# Shaping a nanobody against an ACT domain-containing protein

The surface this nanobody covers consists of a helix, neighbouring strands and adjoining loops on an ACT domain-containing protein from Desulfosarcina ovata. All structures and binding effects here are computed predictions, not laboratory measurements.

Target sequence: MTLNLKLLPDHLAVCRLPAKRAVPAWALSGTLHAIVWTTEETSIVCQAADVPEDVRAERGWRALAIDGPLDFALTGILVKIAQPLSDAGIPIFALSTFDTDYVLVKDSNLKRAINALAEAGHHVQSIP

Starting nanobody: EVQLVESGGGLVQAGGSLRLSCVASGITLSDDSVAWYRQPPGNERDWVATIFKEITEYADSVKGRFTVSRDNAKNTLYLQMNSLEPEDTATYYCWDISDDIWGQGTLVTVSS

Folding the sequences together gives this model.
């Protein structure tokens, strides 16, 4: 199955804050931002440029969005993207929304990721 | 310096043909996924065609009229545009998807 993905313009960071932290104002900009609270941490994906320098973060991520909306009954959609990246030895950070899945790769891996996806028959497109 | 430079745009009458070129420097196109996009006046960029290795894909609106090709020796991507219609009027951009680099665009105007 061929999937269409969009390369988002955002340059993202994945940030770690202590559990139950209120949503910081700096986390709320860009095309994609996400906050997940667990009993162990507050995990944030947001524009890397907005992250304060004293915040524990992994910078240098780019996001590939699977074109949605995806039917909840579909299986294996994320794995169709994750498998070729895994086979190429590319670490990912994945997250899902109501409409679709997002796969993040480091900037340094972007060329290899795009080529692995194209080799698997998937198409990466620009956001309009 | 890494750049893509489009050329070959201009004014053409409906039914005519143009060939666009996209010349790369500082990167090698032969291993990359590379695409043509177009931006009609006052509108968003639309996908036109993509080439990766020998695999080509086209937007439905251009199938049968446009052909994307690559000359690896010249490090150049081409878009042959035939049977042009006024709706094809746009600035045409090339995008090296693998390196995430865009050209500056070349304007195509199709008059009735």

The target's helix presents K111, I114, N115, A118 and E119. Its strands supply L7, R62 and H123 to Q125, followed by a tail bearing S126 and P128. Numbering is sequential along each chain and follows no antibody scheme. Each round makes one or more swaps in the incumbent, the best design so far, and only improvements carry forward.

## CDR2 and CDR3 along the helix and strands

Round 1. The binder's E57, in CDR2, rests against target H123. Does E57K help or hurt binding?

Result: It is predicted to help, and joins the incumbent. Lysine keeps the H123 contact and adds a hydrogen bond to the backbone of target G121. Its amine can donate to a carbonyl, as glutamate cannot, which may explain the gain.

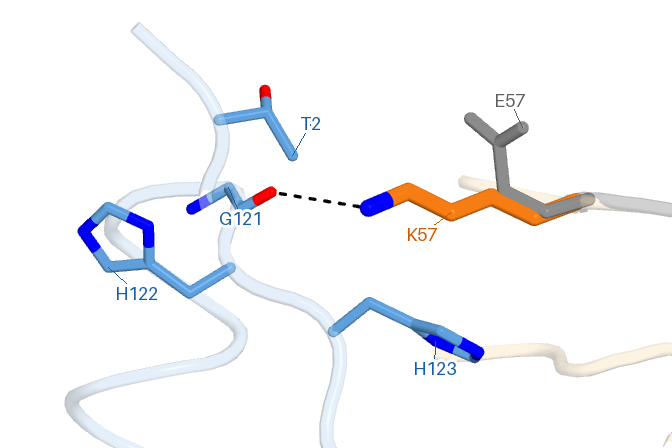
E57K near target G121, H122 and H123, with the old side chain gray, the new one orange and target residues blue. Only one of the repeated predictions is pictured each time, with dashes for its possible hydrogen bonds; a bond that most other predictions lack is treated as absent in the text.

Round 2. The binder's S98, in CDR3, touches target K111 and I114 and hydrogen-bonds to N115. Does S98Q qualify as an improvement?

Result: It doesn't; predicted binding falls sharply. No reliable bound arrangement emerges. Glutamine can also form hydrogen bonds, but is probably too long to sit so near the helix.

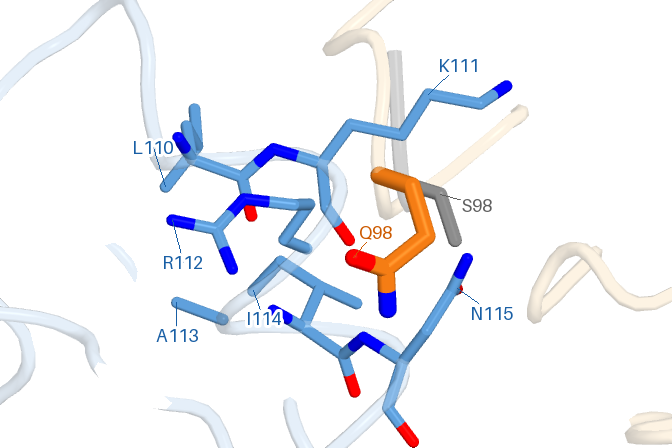
S98Q laid onto the earlier design's pose, near target K111, I114 and N115.

Round 3. The binder's D100, in CDR3, lies against target L7 and forms a salt bridge with R62. Does D100G outperform the incumbent?

Result: No, it is predicted to underperform badly, and its placement is uncertain. Glycine removes the charge and loosens the backbone, either of which could unsettle the loop.

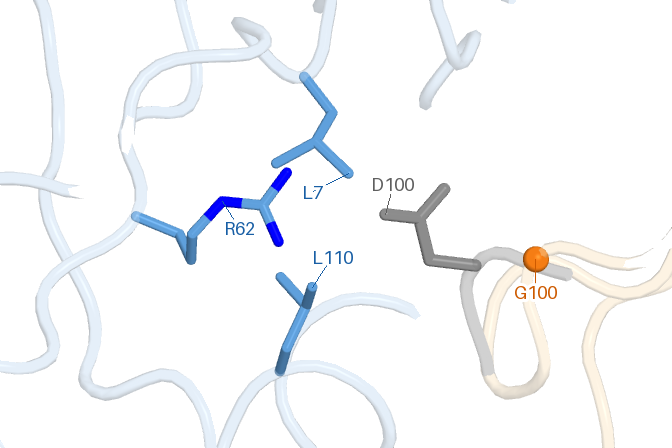
D100G beside target L7, R62 and L110.

Round 4. Would D100E, which lengthens that same partner of target L7 and R62, count as affinity maturation?

Result: No, it erodes predicted affinity. Glutamate keeps both contacts, and binder W95 gains a hydrogen bond to target S126. However, binder Y37, E44 and W95 lose their packing against target S126, P128 and L7, respectively. The extra length may preserve the salt bridge by shifting the binder.

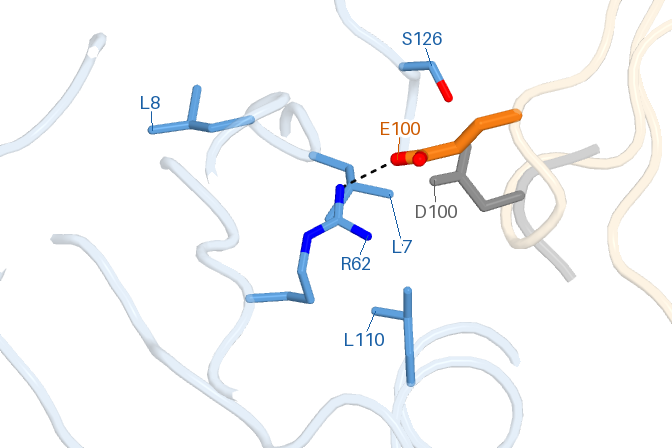
D100E with target L7, R62 and S126.

Round 5. S98I puts a branched hydrocarbon where the binder's serine meets target K111, I114 and N115. Does it weaken binding?

Result: Yes, computed binding is much weaker, with no dependable pose. Isoleucine cannot supply the hydrogen bond to N115 and, like glutamine, may crowd the helix.

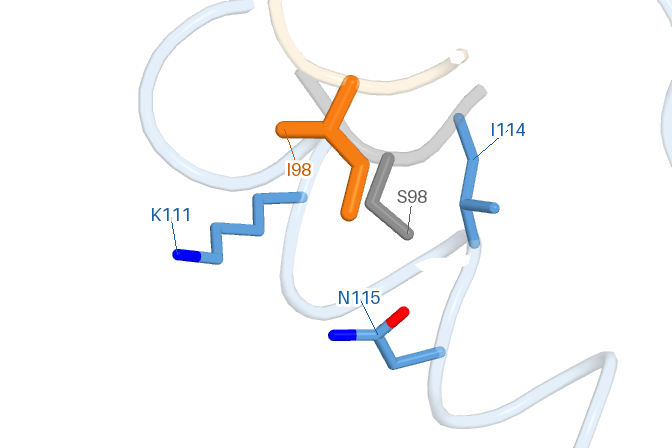
S98I beside target K111, I114 and N115.

Round 6. The binder's K57 bonds to the backbone of target G121 and leans on H123. Is K57T better, worse or equivalent?

Result: Far worse in the prediction, which cannot place the binder reliably. Threonine can donate a hydrogen bond but probably lacks the reach, so lysine's advantage seems to go beyond removing a negative charge.

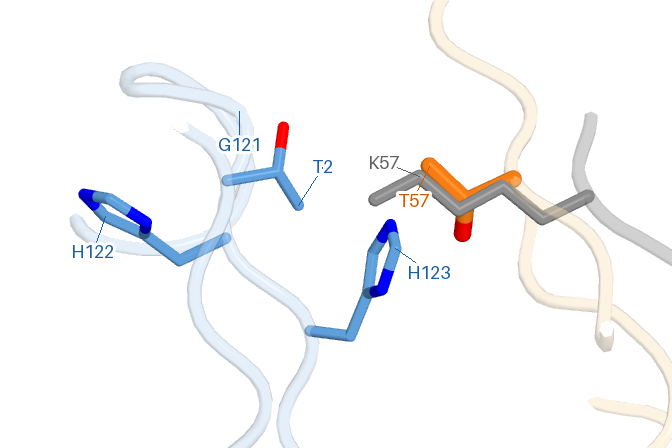
K57T near target G121, H122 and H123.

Round 7. The binder's I97, in CDR3, sits on the hydrophobic target residues I114 and V124. Does I97F help or hurt?

Result: It hurts predicted binding severely, and no convincing complex forms. Phenylalanine is suitably nonpolar, but its rigid ring may not fit between helix and strand.

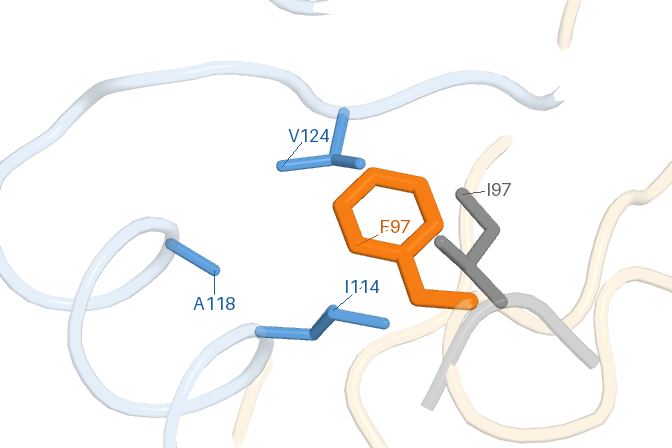
I97F with target I114, A118 and V124.

Round 8. I97V trims one carbon from the same binder side chain over target I114 and V124. Does it make the cut?

Result: It does; predicted binding rises, and V97 enters the incumbent. Valine touches the same residues, so the contacts alone don't explain the gain. Together with the phenylalanine result, it suggests that space here is tight.

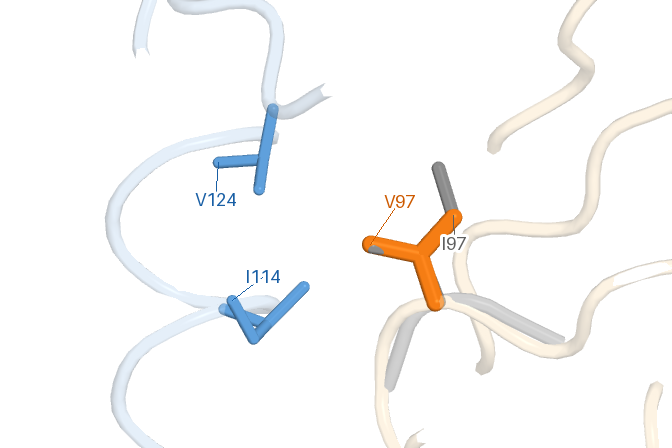
I97V against target I114 and V124.

## CDR1 and the rim of the interface

Round 9. The binder's T28, in CDR1, only grazes target K111. Is it fair to say that T28D beats the incumbent?

Result: No, it is computed to fall far behind. Aspartate stays at the fringe of K111 and forms no salt bridge despite the opposite charge. The contacts leave this large loss unexplained.

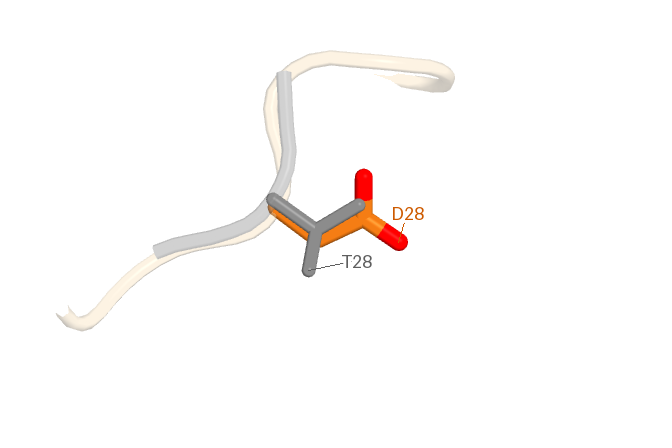
T28D, with no target residue close enough to draw.

Round 10. The binder's I55, in CDR2, has no lasting contact with the target. Would I55K mature affinity?

Result: No, modelled affinity declines. Lysine adds a hydrogen bond to the backbone of target E119, so a new bond is no guarantee of improvement. The offsetting cost is unclear.

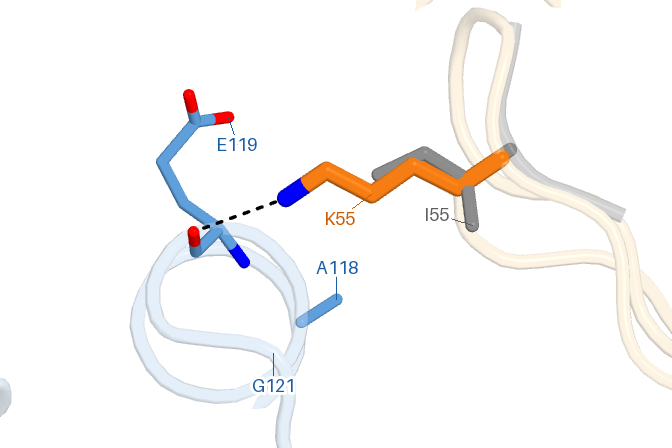
I55K near target A118, E119 and G121.

Round 11. The binder's V34, in CDR1, also lacks a steady target partner. Does V34L make a weaker binder?

Result: Yes, a much weaker one by prediction, with no trustworthy pose. This position usually faces a nanobody's core, so extra bulk might disturb the loops of this particular incumbent.

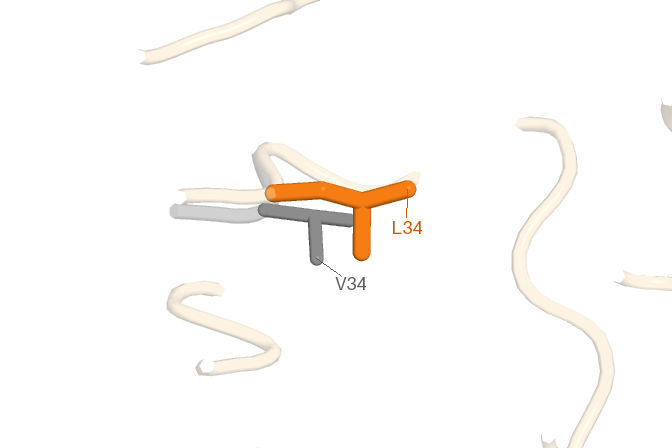
V34L, with no target residue near enough to show.

## The strand surface around L7 and S126

Round 12. The binder's W95, in CDR3, spans target L7, Q125 and S126. Is W95Y better, worse or equivalent?

Result: Much worse in predicted binding, and the binder finds no clear position. An aromatic ring alone seems insufficient; the shape of tryptophan's fused rings may matter.

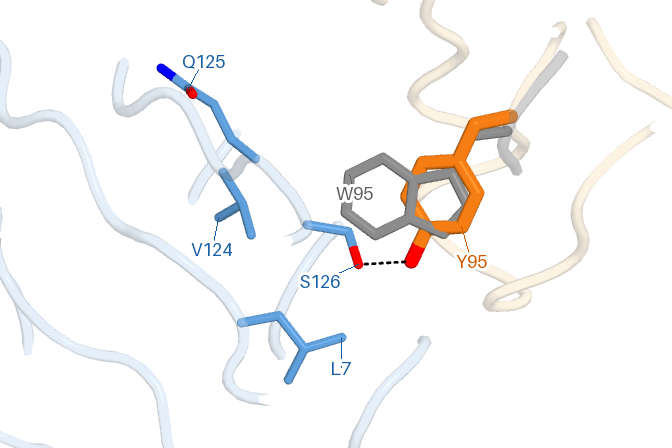
W95Y beside target L7, Q125 and S126.

Round 13. W95S replaces the binder's broad cover over target L7, Q125 and S126 with a small polar group. Does it help or hurt?

Result: It hurts computed binding. Serine makes no sustained target contact, and the binder's framework contacts rearrange. R45 and W102 meet target P128 and W47 meets Q125, while Y37 and E44 lose their packing on S126 and P128. The new contacts may partly compensate for the missing rings.

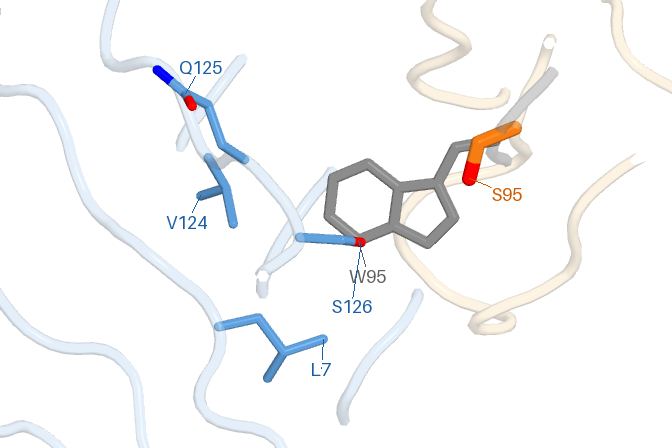
W95S with target L7, Q125 and S126.

## The patch around I114 and its neighbours

Round 14. The binder's S33, in CDR1, just brushes target I114 and N115. If only improvements count, does S33V qualify?

Result: It qualifies; predicted binding rises greatly, and the incumbent takes V33. Valine settles against I114, although binder T50 loses a hydrogen bond to target H123. Covering more of the hydrophobic I114 plausibly outweighs that loss.

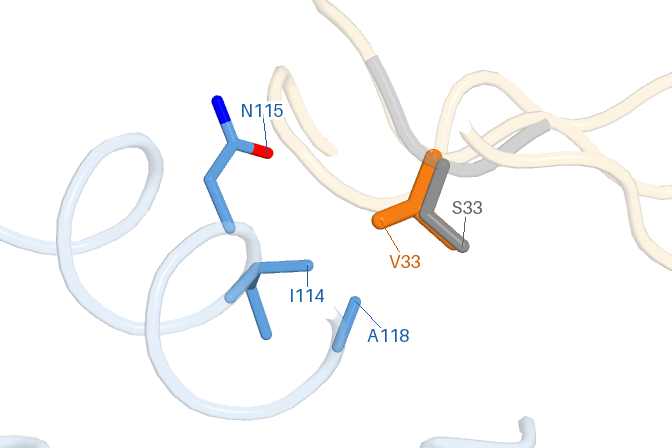
S33V beside target I114, N115 and A118.

Round 15. The binder's V33 touches target I114, its S98 meets K111, I114 and N115, and its D99 forms a salt bridge with K111. Does V33F/S98M/D99E outperform the incumbent?

Result: No, it is predicted to do far worse, with no credible bound pose. Larger residues at 33 and 98 could crowd the helix, but no single swap can be blamed.

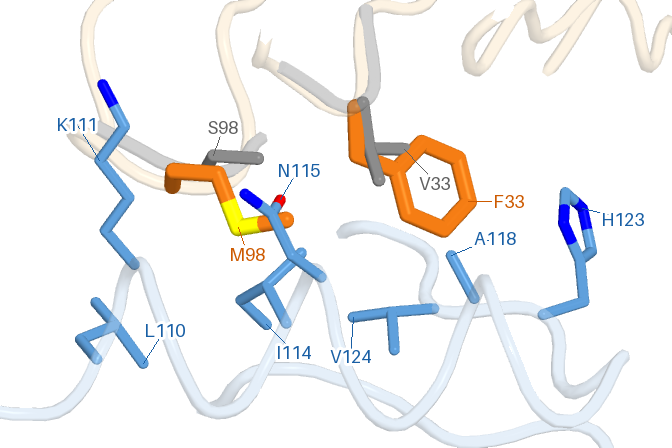
S98M and V33F laid onto the earlier design's pose, near target K111, I114, N115 and A118.

Round 16. D100W exchanges the binder's acidic partner of target L7 and R62 for a large aromatic. Is it affinity-maturing?

Result: No, expected affinity drops steeply. Tryptophan reaches target L7, I114 and V124 but gives up the R62 salt bridge. Binder D99 gains packing on K111, while W95 loses L7 and S98 loses I114. The added hydrophobic contact apparently cannot repay the lost charge pair and displaced neighbours.

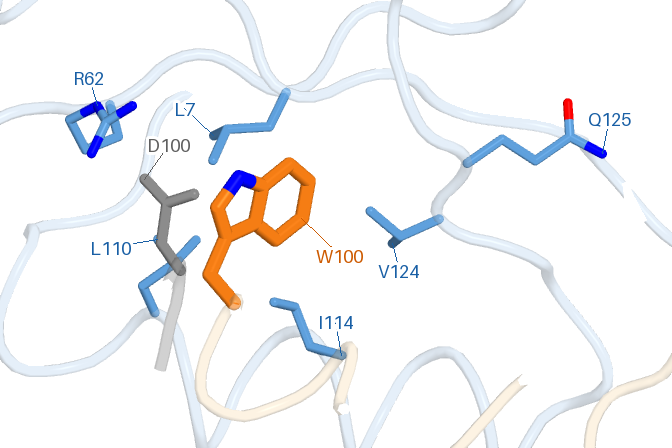
D100W among target L7, R62, I114 and V124.

Round 17. W95L keeps a hydrophobic binder residue where tryptophan covers target L7, Q125 and S126. Does it weaken binding?

Result: Yes, greatly, in the prediction. Leucine only skims S126. Binder Y37 and R45 pick up target P128 and T50 regains its bond to H123, but Y37, E44 and S98 lose packing on S126, P128 and K111, respectively. Like tyrosine and serine, leucine seems unable to reproduce tryptophan's broad fit.

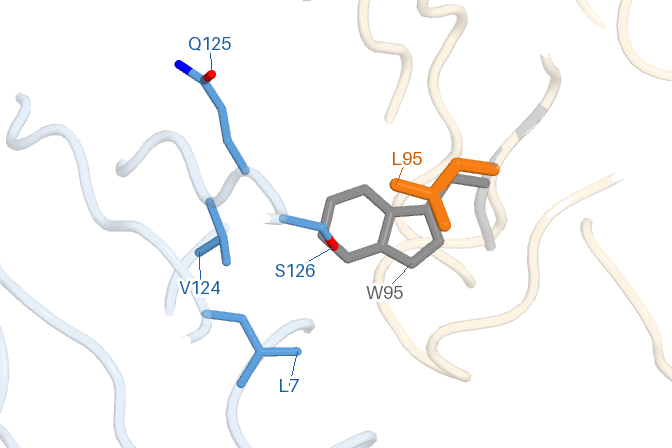
W95L near target L7, Q125 and S126.

Round 18. The binder's V34 and I55 make no regular target contact, while its D99 pairs with target K111. Is V34L/I55K/D99E better, worse or equivalent?

Result: Better in predicted binding, and all three swaps join the incumbent. L34 still has no steady partner, K55 hydrogen-bonds to the backbone of target E119, and E99 keeps the salt bridge. V34L and I55K each lose alone, before V33 is present, and D99E is never tried alone. The gain may depend on the combination or the changed background, so no one swap earns the credit.

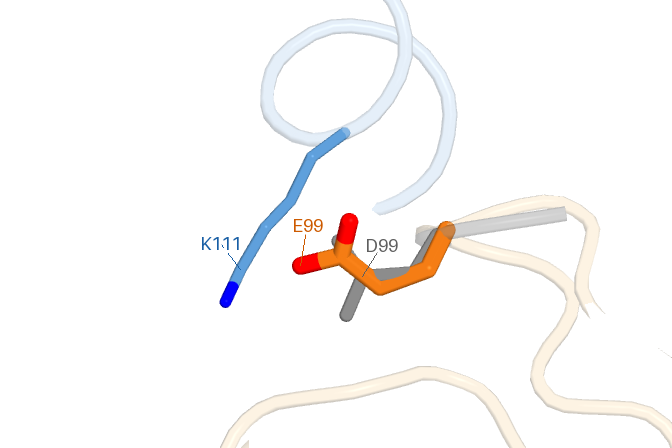
D99E beside target K111.

Round 19. V97I restores isoleucine where the binder's valine rests on target I114 and V124. Does it help or hurt?

Result: It hurts predicted binding. Both contacts persist, but binder K55 loses its bond to the E119 backbone. The extra carbon may nudge the binder's position, consistent with the earlier preference for valine.

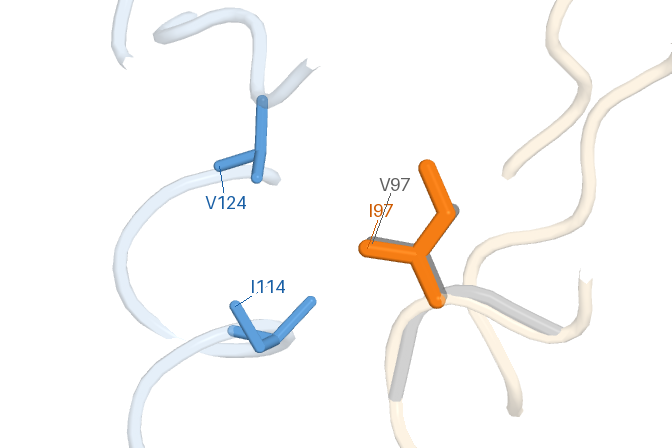
V97I against target I114 and V124.

## The interface as a whole

The best design is the round 18 incumbent, S33V/V34L/I55K/E57K/I97V/D99E, which has a confidently modelled interface and is predicted to bind far better than the start.

Final sequence: EVQLVESGGGLVQAGGSLRLSCVASGITLSDDVLAWYRQPPGNERDWVATIFKEKTKYADSVKGRFTVSRDNAKNTLYLQMNSLEPEDTATYYCWDVSEDIWGQGTLVTVSS

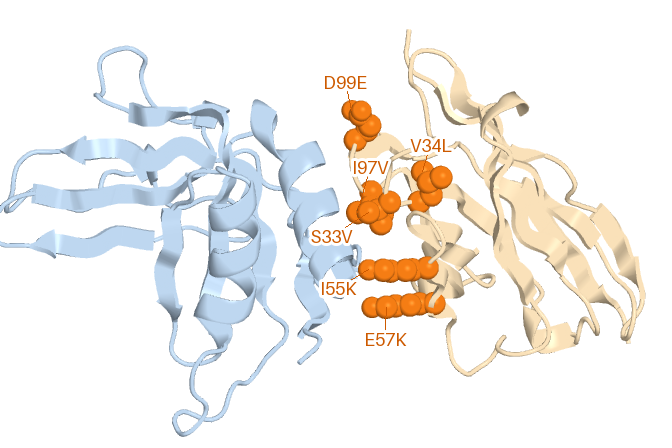
The whole final complex, with the target pale blue, the binder pale orange and side chains that differ from the start as orange spheres.

The predictions favor compact hydrophobic side chains at the centre: valine at binder position 33 against target I114, and at 97 against I114 and V124. They also favor tryptophan at 95 across target L7, Q125 and S126, and a small serine at 98 to bond with N115.

Around that centre, the favored design matches charges. Binder D32 and E99 pair with target K111, binder K53 with E119, and a short aspartate at 100 with R62. A long donor, lysine, suits position 57 and reaches the G121 backbone. Binder L34 and K55 are supported only together with E99 in the V33 background.

The changes to avoid, by these predictions, are extra bulk at 97 or 98, replacing W95 or D100, shortening K57, and aspartate at 28.